Researcher: The target is a FlgD/Vpr Ig-like domain-containing protein from a Poribacteria bacterium: MVENWIHLAEKEDDGSEEFSQGISMLREILESLKPDETLLMNNYPNPFNPETWIPYHLSQDSDVVIRIYDTTGKIVRTLDMGFQSFGYYAGRDKSAYWDGRTENGELVSSGTYFYQLETDQYSETRKMVILK

The starting design is a 63-residue minibinder: MSERKKKKFEEVYEKLLEIVEKYKEASEIPEPTDDQDEEYESIEESLDDNLQYLFFLMRNKKQ

Computed backbone of the complex, before any changes:
Amino acid sequence: MVENWIHLAEKEDDGSEEFSQGISMLREILESLKPDETLLMNNYPNPFNPETWIPYHLSQDSDVVIRIYDTTGKIVRTLDMGFQSFGYYAGRDKSAYWDGRTENGELVSSGTYFYQLETDQYSETRKMVILK
Amino acid sequence: MSERKKKKFEEVYEKLLEIVEKYKEASEIPEPTDDQDEEYESIEESLDDNLQYLFFLMRNKKQ
């Protein structure tokens, strides 16, 4: 949204004070929209059966991968979110989604699992609980 | 650029900052209700409308 307005303004930039002021303000608005930090949040629902959403914020454009582990440290599932712009990935339509299945499509058992958000510059792991 | 136009820029900028704060609060809600989703959409529309007005101020040299 704001990036599209910046691109449009830069294409039409005529060197005037109006454009200089407007582009500066657009860039300040863009910066103010960015999350202060990249942050992994608590999954919801928790406990869950069989599905959950994994919310997070991105303070900068990132390649995002979420890895799900069992208590032994074995990867159960990888959710490759791909390249994502900065923003708030907290609602059901934007959060990462896990259906409670392994890479092979099998439902996991009740218990404790861990989900890790990883980007080039950020890594954090949190605990979640499946209660069937 | 006239002082009147500088004030218009400042007014829309302050409005945009206000809308941004509301946008961030709404965007952080992990499991929004239907009412919260409607408010989020309204905030997005207000943000885009005011960005459009800012762009109008940039293009319209007669104000």
């Amino acid at each position: 949204m704001v990036e599209n307005w910046i691109h449009l303004a830069e294409k039409e930039d005529d060197g005037s004070e109006e454009f200089s002021q407007g582009i500066s303000m657009l860039r300040e608005i863009l910066e103010s929209l960015k999350p202060d930090e990249t942050l992994l949040m608590n999954n919801y629902p928790n406990p869950f059966n069989p599905e959950t959403w994994i919310p997070y914020h991105l303070s900068q454009d990132s390649d995002v991968v979420i890895r799900i582990y069992d208590t032994t440290g074995k990867i159960v599932r990888t959710l490759d979110m791909g390249f994502q712009s900065f923003g708030y990935y907290a609602g059901r339509d934007k959060s990462a989604y896990w259906d409670g299945r392994t890479e092979n499509g099998e439902l996991v058992s009740s218990g404790t699992y861990f989900y890790q958000l990883e980007t080039d510059q950020y890594s954090e792991t949190r605990k979640m609980v499946i209660l069937k | 650029m006239s002082e009147r136009k500088k004030k218009k820029f400042e007014e829309v900028y302050e409005k945009l900052l206000e809308i941004v704060e509301k946008y961030k609060e709404a965007s952080e809600i992990p499991e929004p209700t239907d009412d919260q989703d409607e408010e989020y959409e309204s905030i997005e529309e207000s943000l885009d409308d005011n960005l459009q007005y800012l762009f109008f101020l940039m293009r319209n040299k007669k104000q």

Where do they meet?

Modeller: The binder's two helices lie against a helical region of the target that includes W5, M25, L26, I29 and L33. The binder's connecting loop and its neighbours reach target Y44, H57, Y88 and R92. These structures and binding effects may be plausible, but all are computed rather than measured.

Researcher: The first mutant is K5->N with L16->M, in the binder's first helix. K5 grazes target E18, and L16 rests on I29.

Modeller: It comes out far behind in the prediction. M16 still meets target I29, but N5 has no stable partner, and the binder's M1 loses target E17 and Q21. Removing a positive charge near those glutamates may loosen this end, though either substitution could be responsible.

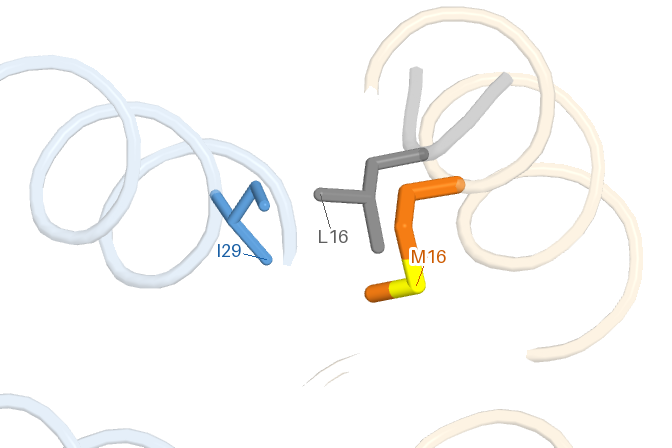
Binder L16->M beside target I29, with the old side chain gray, the new one orange and target residues blue. In every panel, a dashed line is a polar contact in that particular model; the description keeps to bonds found in a majority of the models.

Researcher: Back on the starting design, what about E10->Q, E28->D and E31->R? E10 skims target M25, E28 lies against H57 and Y88, and the loop's E31 touches Y44 and forms a salt bridge with R92.

Modeller: Predicted affinity is about the same. Q10 stays marginal, D28 hydrogen-bonds to target H57, and R31 lies on Y44 and P45. The lost salt bridge seems dispensable, or else is compensated.

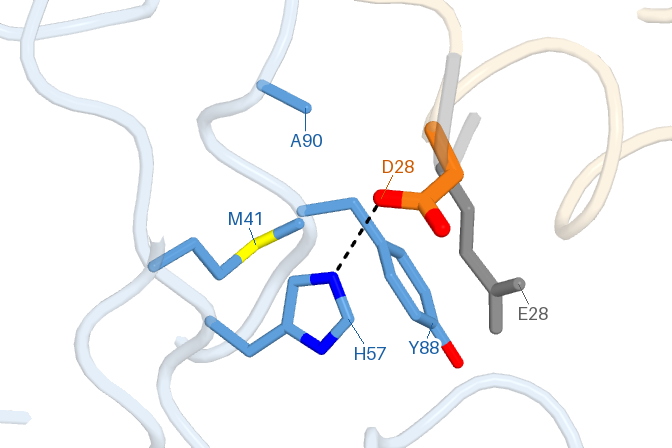
E28->D near target H57 and Y88.

Researcher: Next are F9->H and L47->F. F9, in the first helix, covers target E18, Q21 and M25; L47, in the second, touches target M1.

Modeller: That is a large predicted loss. H9 keeps only target M25, and the binder's M1 again loses E17 and Q21, although F47 reaches V2, I29 and L33. Polar histidine may cover this patch poorly, but its effect cannot be separated from that of F47.

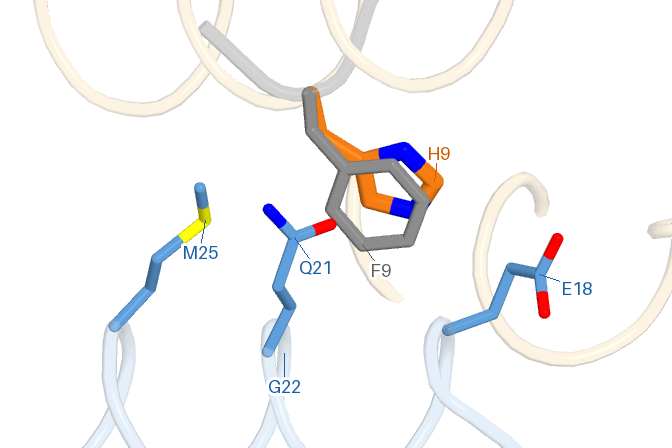
F9->H beside target E18, Q21 and M25.

Researcher: And E31->P with L51->V? E31 holds target Y44 and R92, while L51, in the second helix, contacts target M1, V2 and W5.

Modeller: The pair is predicted to be tolerated, without improving on the start. P31 retains target Y44 and V51 only W5, which suggests that leucine's longer reach is not essential.

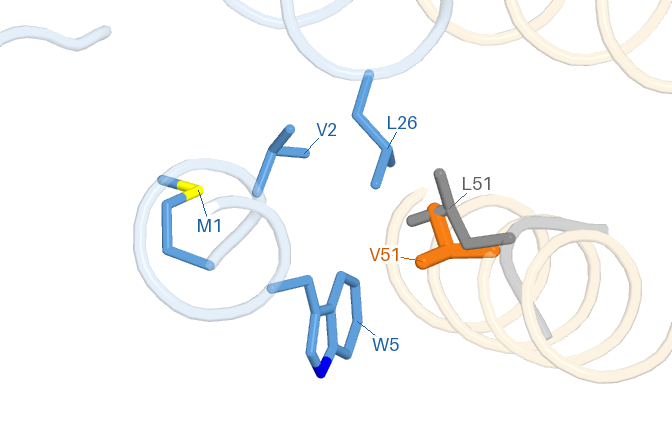
L51->V near target M1, V2 and W5.

Researcher: How about L17->Q and L47->W? The old leucines touch target I29 and M1, respectively.

Modeller: The prediction hardly moves. Q17 swaps a nonpolar contact for a hydrogen bond to target S32, and W47 settles on V2 and I29. Position 47 apparently has room for a big ring, which shifts suspicion for the earlier loss toward H9.

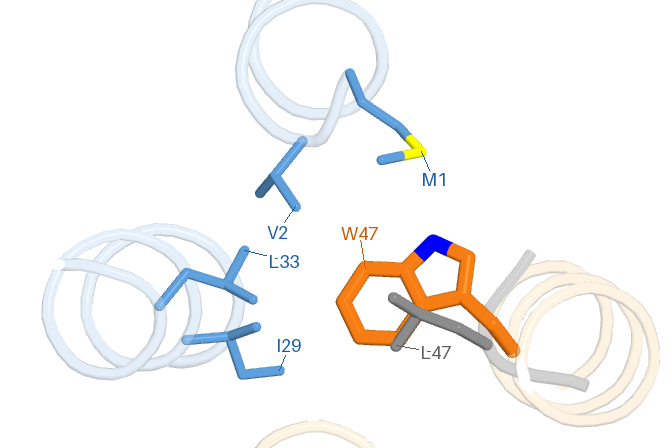
L47->W among target V2, I29 and L33.

Researcher: In the second helix, take E44->A and L57->F. E44 only brushes target M1, and L57 does the same to E18.

Modeller: They come out level in the prediction. A44 still brushes target M1 and F57 has no lasting contact, so both positions look peripheral in this design.

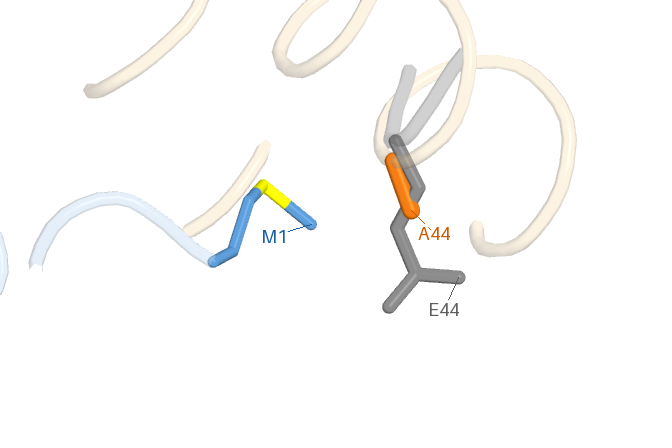
E44->A near target M1.

Researcher: Now E44->F, L54->V and M58->E, all in that helix. E44 is near target M1, L54 rests on M25 and L26, and M58 sits among A9, E18, F19, G22 and L26.

Modeller: These are predicted to be severely damaging, and the binder has no reliable placement from which to read contacts. A likely cause is putting a negative charge into the largely nonpolar pocket of M58, next to target E18. The other two substitutions could contribute.

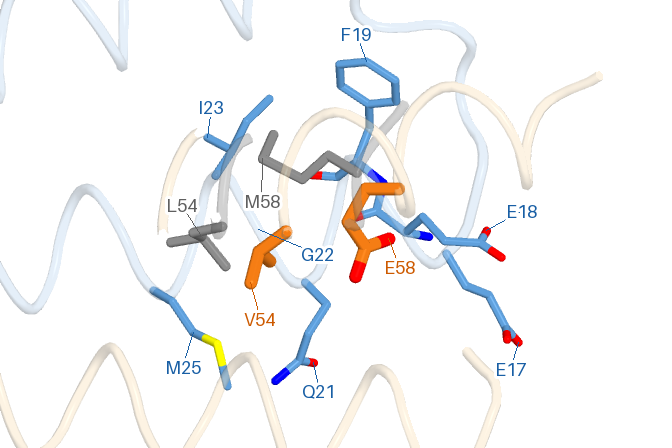
M58->E and L54->V laid onto the earlier design's pose, near target E18, F19, G22 and M25.

Researcher: What of L16->Y with D48->N? L16 leans on target I29; D48, in the second helix, touches target M1 and hydrogen-bonds to W5.

Modeller: Predicted affinity is much lower. Y16 keeps target I29, but binder L17 and V20 lose it, and N48 scarcely reaches W5. Tyrosine may prop the helices apart, and the amide may accept the tryptophan's hydrogen bond less well than a carboxylate.

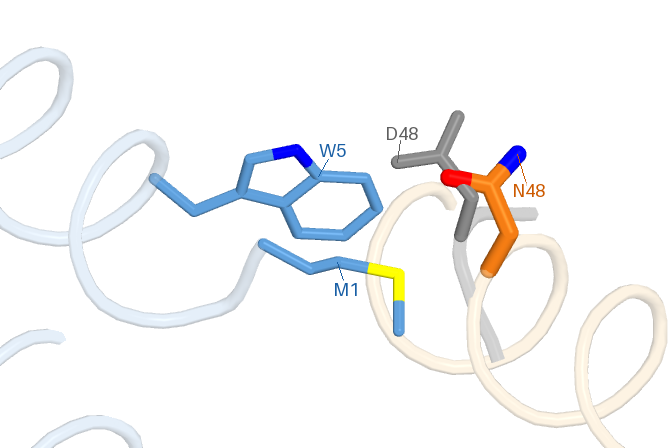
D48->N beside target M1 and W5.

Researcher: Consider K24->R and Q52->M. K24, in the first helix, hydrogen-bonds to the backbone of target S32 and touches Y88. Q52, in the second, lies on W5.

Modeller: There is no real predicted change, so the start remains the running best. R24 keeps its bond to target S32, adds bonds to Y88 and the K34 backbone, and forms a salt bridge with D36. M52 stays on W5. The extra bonds may only repay the cost of displacing water.

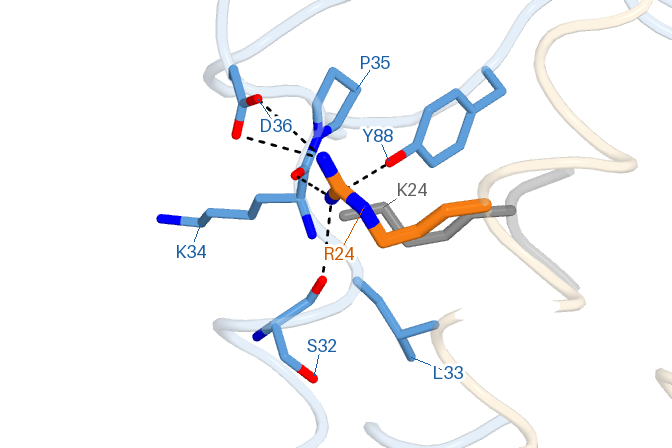
K24->R near target S32, K34, D36 and Y88.

Researcher: Then F9->M and L51->S? F9 spans target E18, Q21 and M25, and L51 meets target M1, V2 and W5.

Modeller: This mutant comes out ahead in the prediction and becomes the running best. M9 keeps target E18 and M25, and S51 keeps W5. Elsewhere, binder S27 gains a backbone hydrogen bond to H57, P32 meets Y44, and D34 pairs with R92, while binder E28 and P30 lose contacts. A flexible nonpolar residue at 9 and a small one at 51 may let the binder settle differently, though neither can be credited alone.

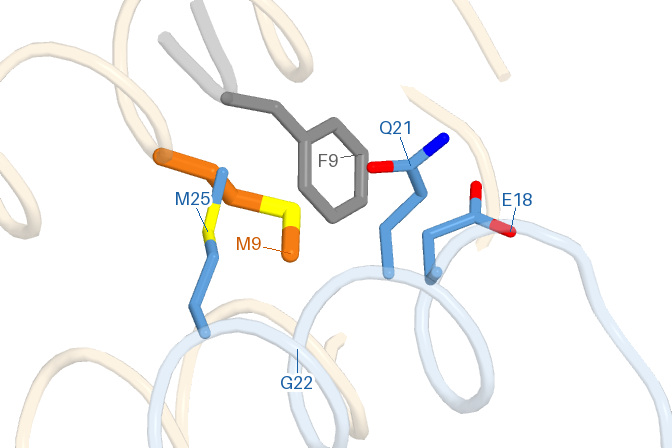
F9->M beside target E18 and M25.

Researcher: On that background come D37->E, S51->F and F55->K, in the second helix. D37 hydrogen-bonds to target Y44 and pairs with R92, S51 touches W5, and F55 covers W5, L8, A9 and E12.

Modeller: The result is a predicted loss. E37 keeps both partners and F51 adds target L26, but K55 finds no stable contact and binder D48 loses its bond to W5. Removing the ring at 55 probably uncovers a nonpolar patch, and F51 may crowd the area.

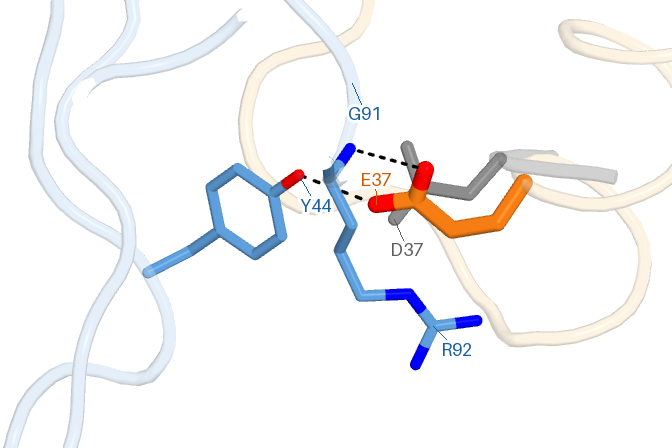
D37->E near target Y44, G91 and R92.

Researcher: What happens with Y23->S and E31->M? Y23, in the first helix, rests on target L33 and Y88, while E31 now just skims N42 and Y44.

Modeller: Predicted affinity is lower. M31 lies on target Y44, but S23 hardly reaches L33 or Y88, and binder D37 loses Y44. Since position 31 has accepted other replacements, the missing tyrosine ring is the likelier cause.

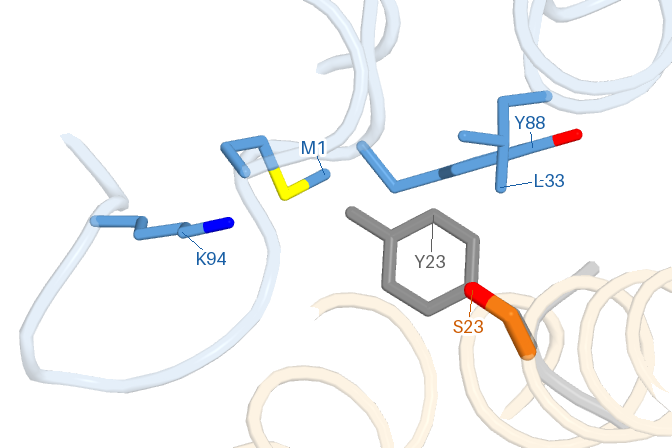
Y23->S near target L33 and Y88.

Researcher: Next, S27->A, E41->K and F55->H. S27 touches target Y88 and bonds to H57 through its backbone. E41, in the second helix, sits near the like-charged target D93, and F55 covers W5, L8, A9 and E12.

Modeller: Together they are predicted to be advantageous, and all three enter the running best. A27 keeps the serine's contacts, and K41 only grazes target D93. H55 preserves ring contact with W5, L8 and A9 while hydrogen-bonding to E12. Relieved repulsion and the new bond are both plausible contributors.

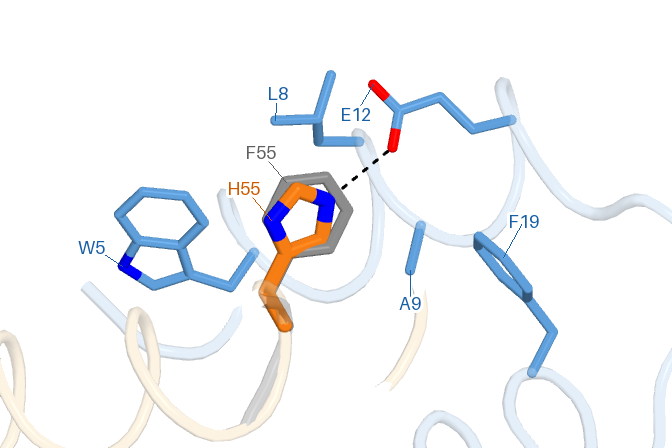
F55->H among target W5, L8, A9 and E12.

Researcher: From there, what about A27->V and K41->A? A27 meets target H57 and Y88, and K41 is just within reach of D93.

Modeller: The mutant falls behind in the prediction. V27 adds target A90, but binder K24 loses Y88, and A41 has no steady partner. Branched valine may fit this helix end poorly, or the lysine's charge may be missed; the contacts do not settle it.

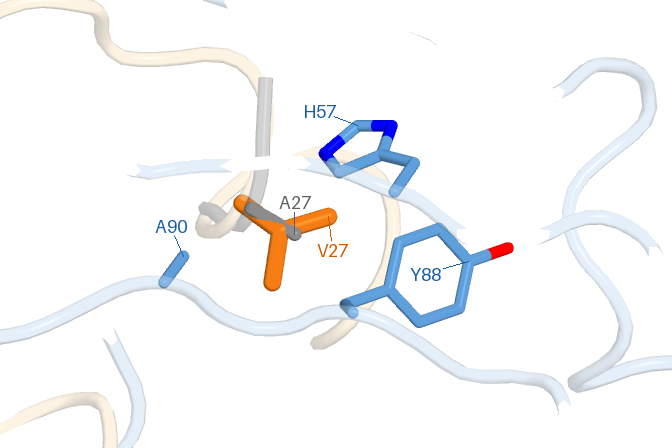
A27->V beside target H57, Y88 and A90.

Researcher: And E31->N with D37->L? E31 touches target Y44, while D37 hydrogen-bonds to Y44 and forms a salt bridge with R92.

Modeller: That is a predicted gain, and both carry forward into the running best. N31 just brushes target N42 and N43, while L37 lies against Y44 and R92. Nonpolar contact with the ring and arginine's long chain may be worth more than exposed polar bonds, although N31 could also help the loop.

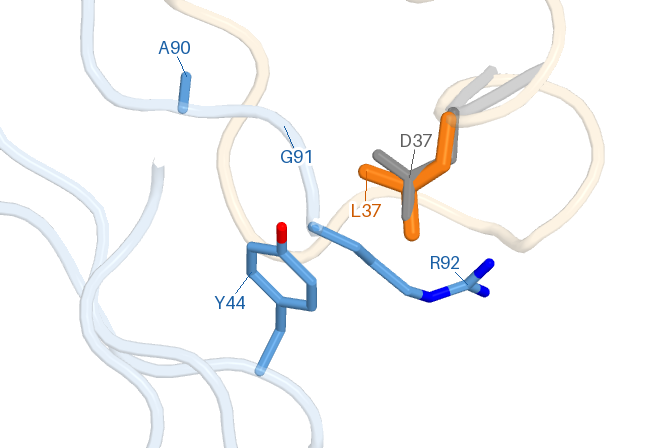
D37->L against target Y44 and R92.

Researcher: Now E10->D, P32->M and E44->Q. E10 skims target M25, and the loop's P32 rests on Y44. E44 here pairs with target K94, close to the like-charged D93.

Modeller: They are predicted to be damaging. D10 stays marginal, M32 leaves target Y44, and Q44 gives up the salt bridge. Binder A27, D34 and L37 also lose their links to H57, R92 and Y44, respectively. Proline's rigidity may be what holds this region in place.

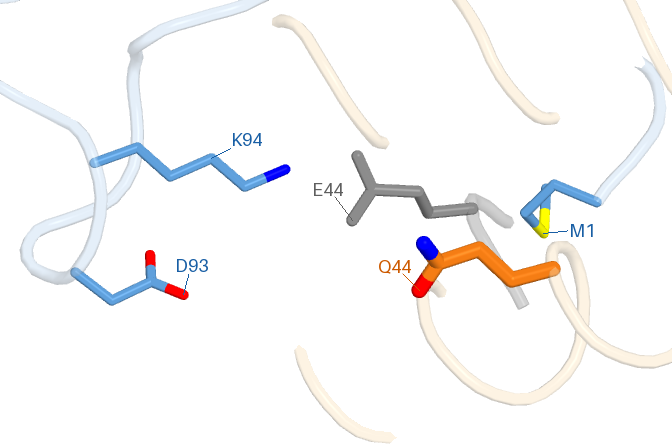
E44->Q near target D93 and K94.

Researcher: How do L37->Y, Y40->F and Q52->M fare? In the second helix, L37 contacts target Y44 and R92, Y40 lies on A90 and G91, and Q52 on W5.

Modeller: They come out behind in the prediction. Y37 merely grazes target D93, F40 has no stable contact, and binder A27, P32 and D34 lose partners. M52 keeps W5 and was tolerated earlier, so the likelier problems are the bulk at 37 or the missing hydroxyl at 40.

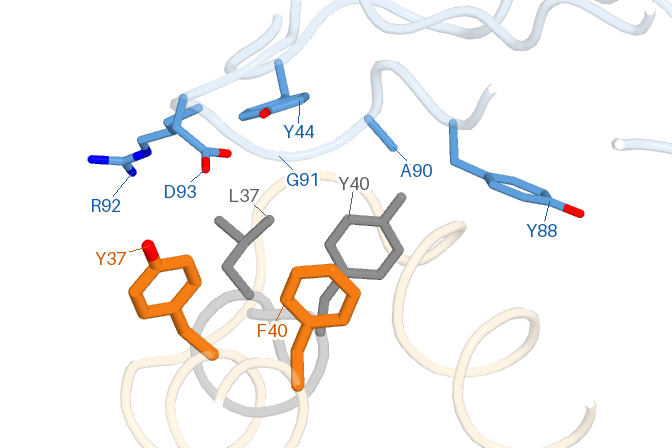
L37->Y and Y40->F near target Y44, A90, G91 and R92.

Researcher: What about K7->R, H55->Y and R59->K? K7 has no regular target partner. H55 covers target W5, L8 and A9 and bonds to E12, while R59 touches F19 and pairs with E12.

Modeller: Predicted affinity is essentially unchanged, and the running best stands. R7 remains unengaged, Y55 keeps the histidine's contacts, and K59 retains the salt bridge without target F19. These replacements probably preserve the chemistry that matters.

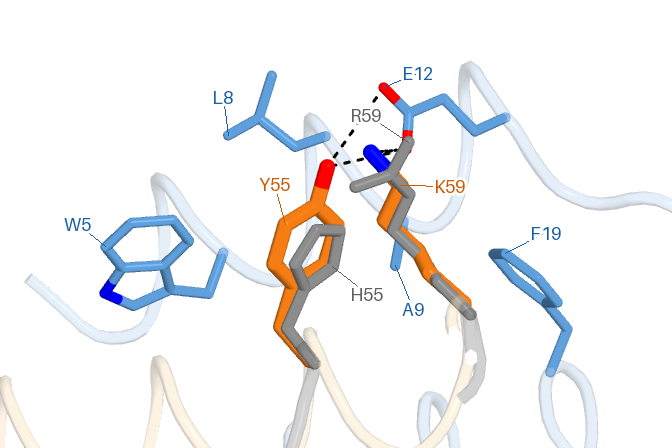
H55->Y and R59->K near target W5, E12 and F19.

Researcher: And K41->F with L54->I? K41 grazes target D93, and L54 rests on M25 and L26.

Modeller: The prediction shows a tie. F41 lies against target D93, so a positive charge seems unnecessary at 41. I54 trades M25 for G22 and keeps L26, apparently an equivalent nonpolar fit.

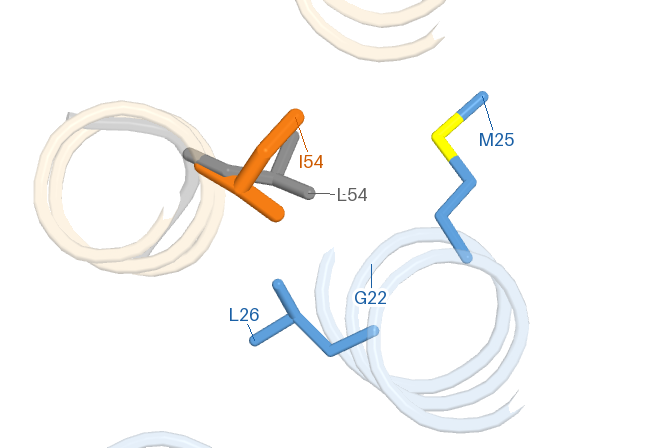
L54->I beside target G22, M25 and L26.

Researcher: Which design is best overall?

Modeller: The one carrying F9->M, S27->A, E31->N, D37->L, E41->K, L51->S and F55->H. It comes out far ahead of the start in the prediction, with a confidently modelled interface: MSERKKKKMEEVYEKLLEIVEKYKEAAEIPNPTDDQLEEYKSIEESLDDNSQYLHFLMRNKKQ

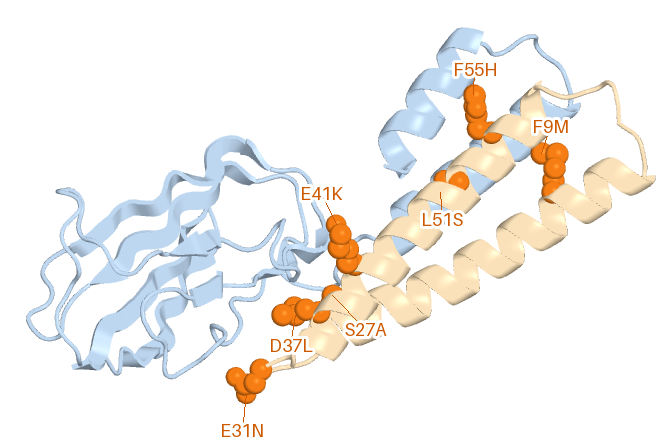
The final complex, with the target pale blue, the binder pale orange and side chains that differ from the start as orange spheres.

Researcher: What does this target want from a binder?

Modeller: The predictions favor a nonpolar core against its helices: binder M9, Y13, L16 and L54 over target M25, L26 and I29, with M58 in the pocket by F19 and G22. Around target W5, they favor an acceptor such as D48, a small residue at 51 and a ring at 55 that can also bond to E12. Positive residues at 59 and 61 complement target E12 and D14.

At the other end, they favor binder Y23 on target L33 and Y88, a small residue at 27, P32 and L37 on Y44, Y40 on A90 and G91, and D34 paired with R92.

Since the substitutions come in groups, individual roles remain inferences. Still, the predictions argue against charge at 58, histidine at 9, replacing L16, removing the rings at 23 or 55, and disturbing the fit around target Y44. Extra polar bonds alone bring no assured predicted gain.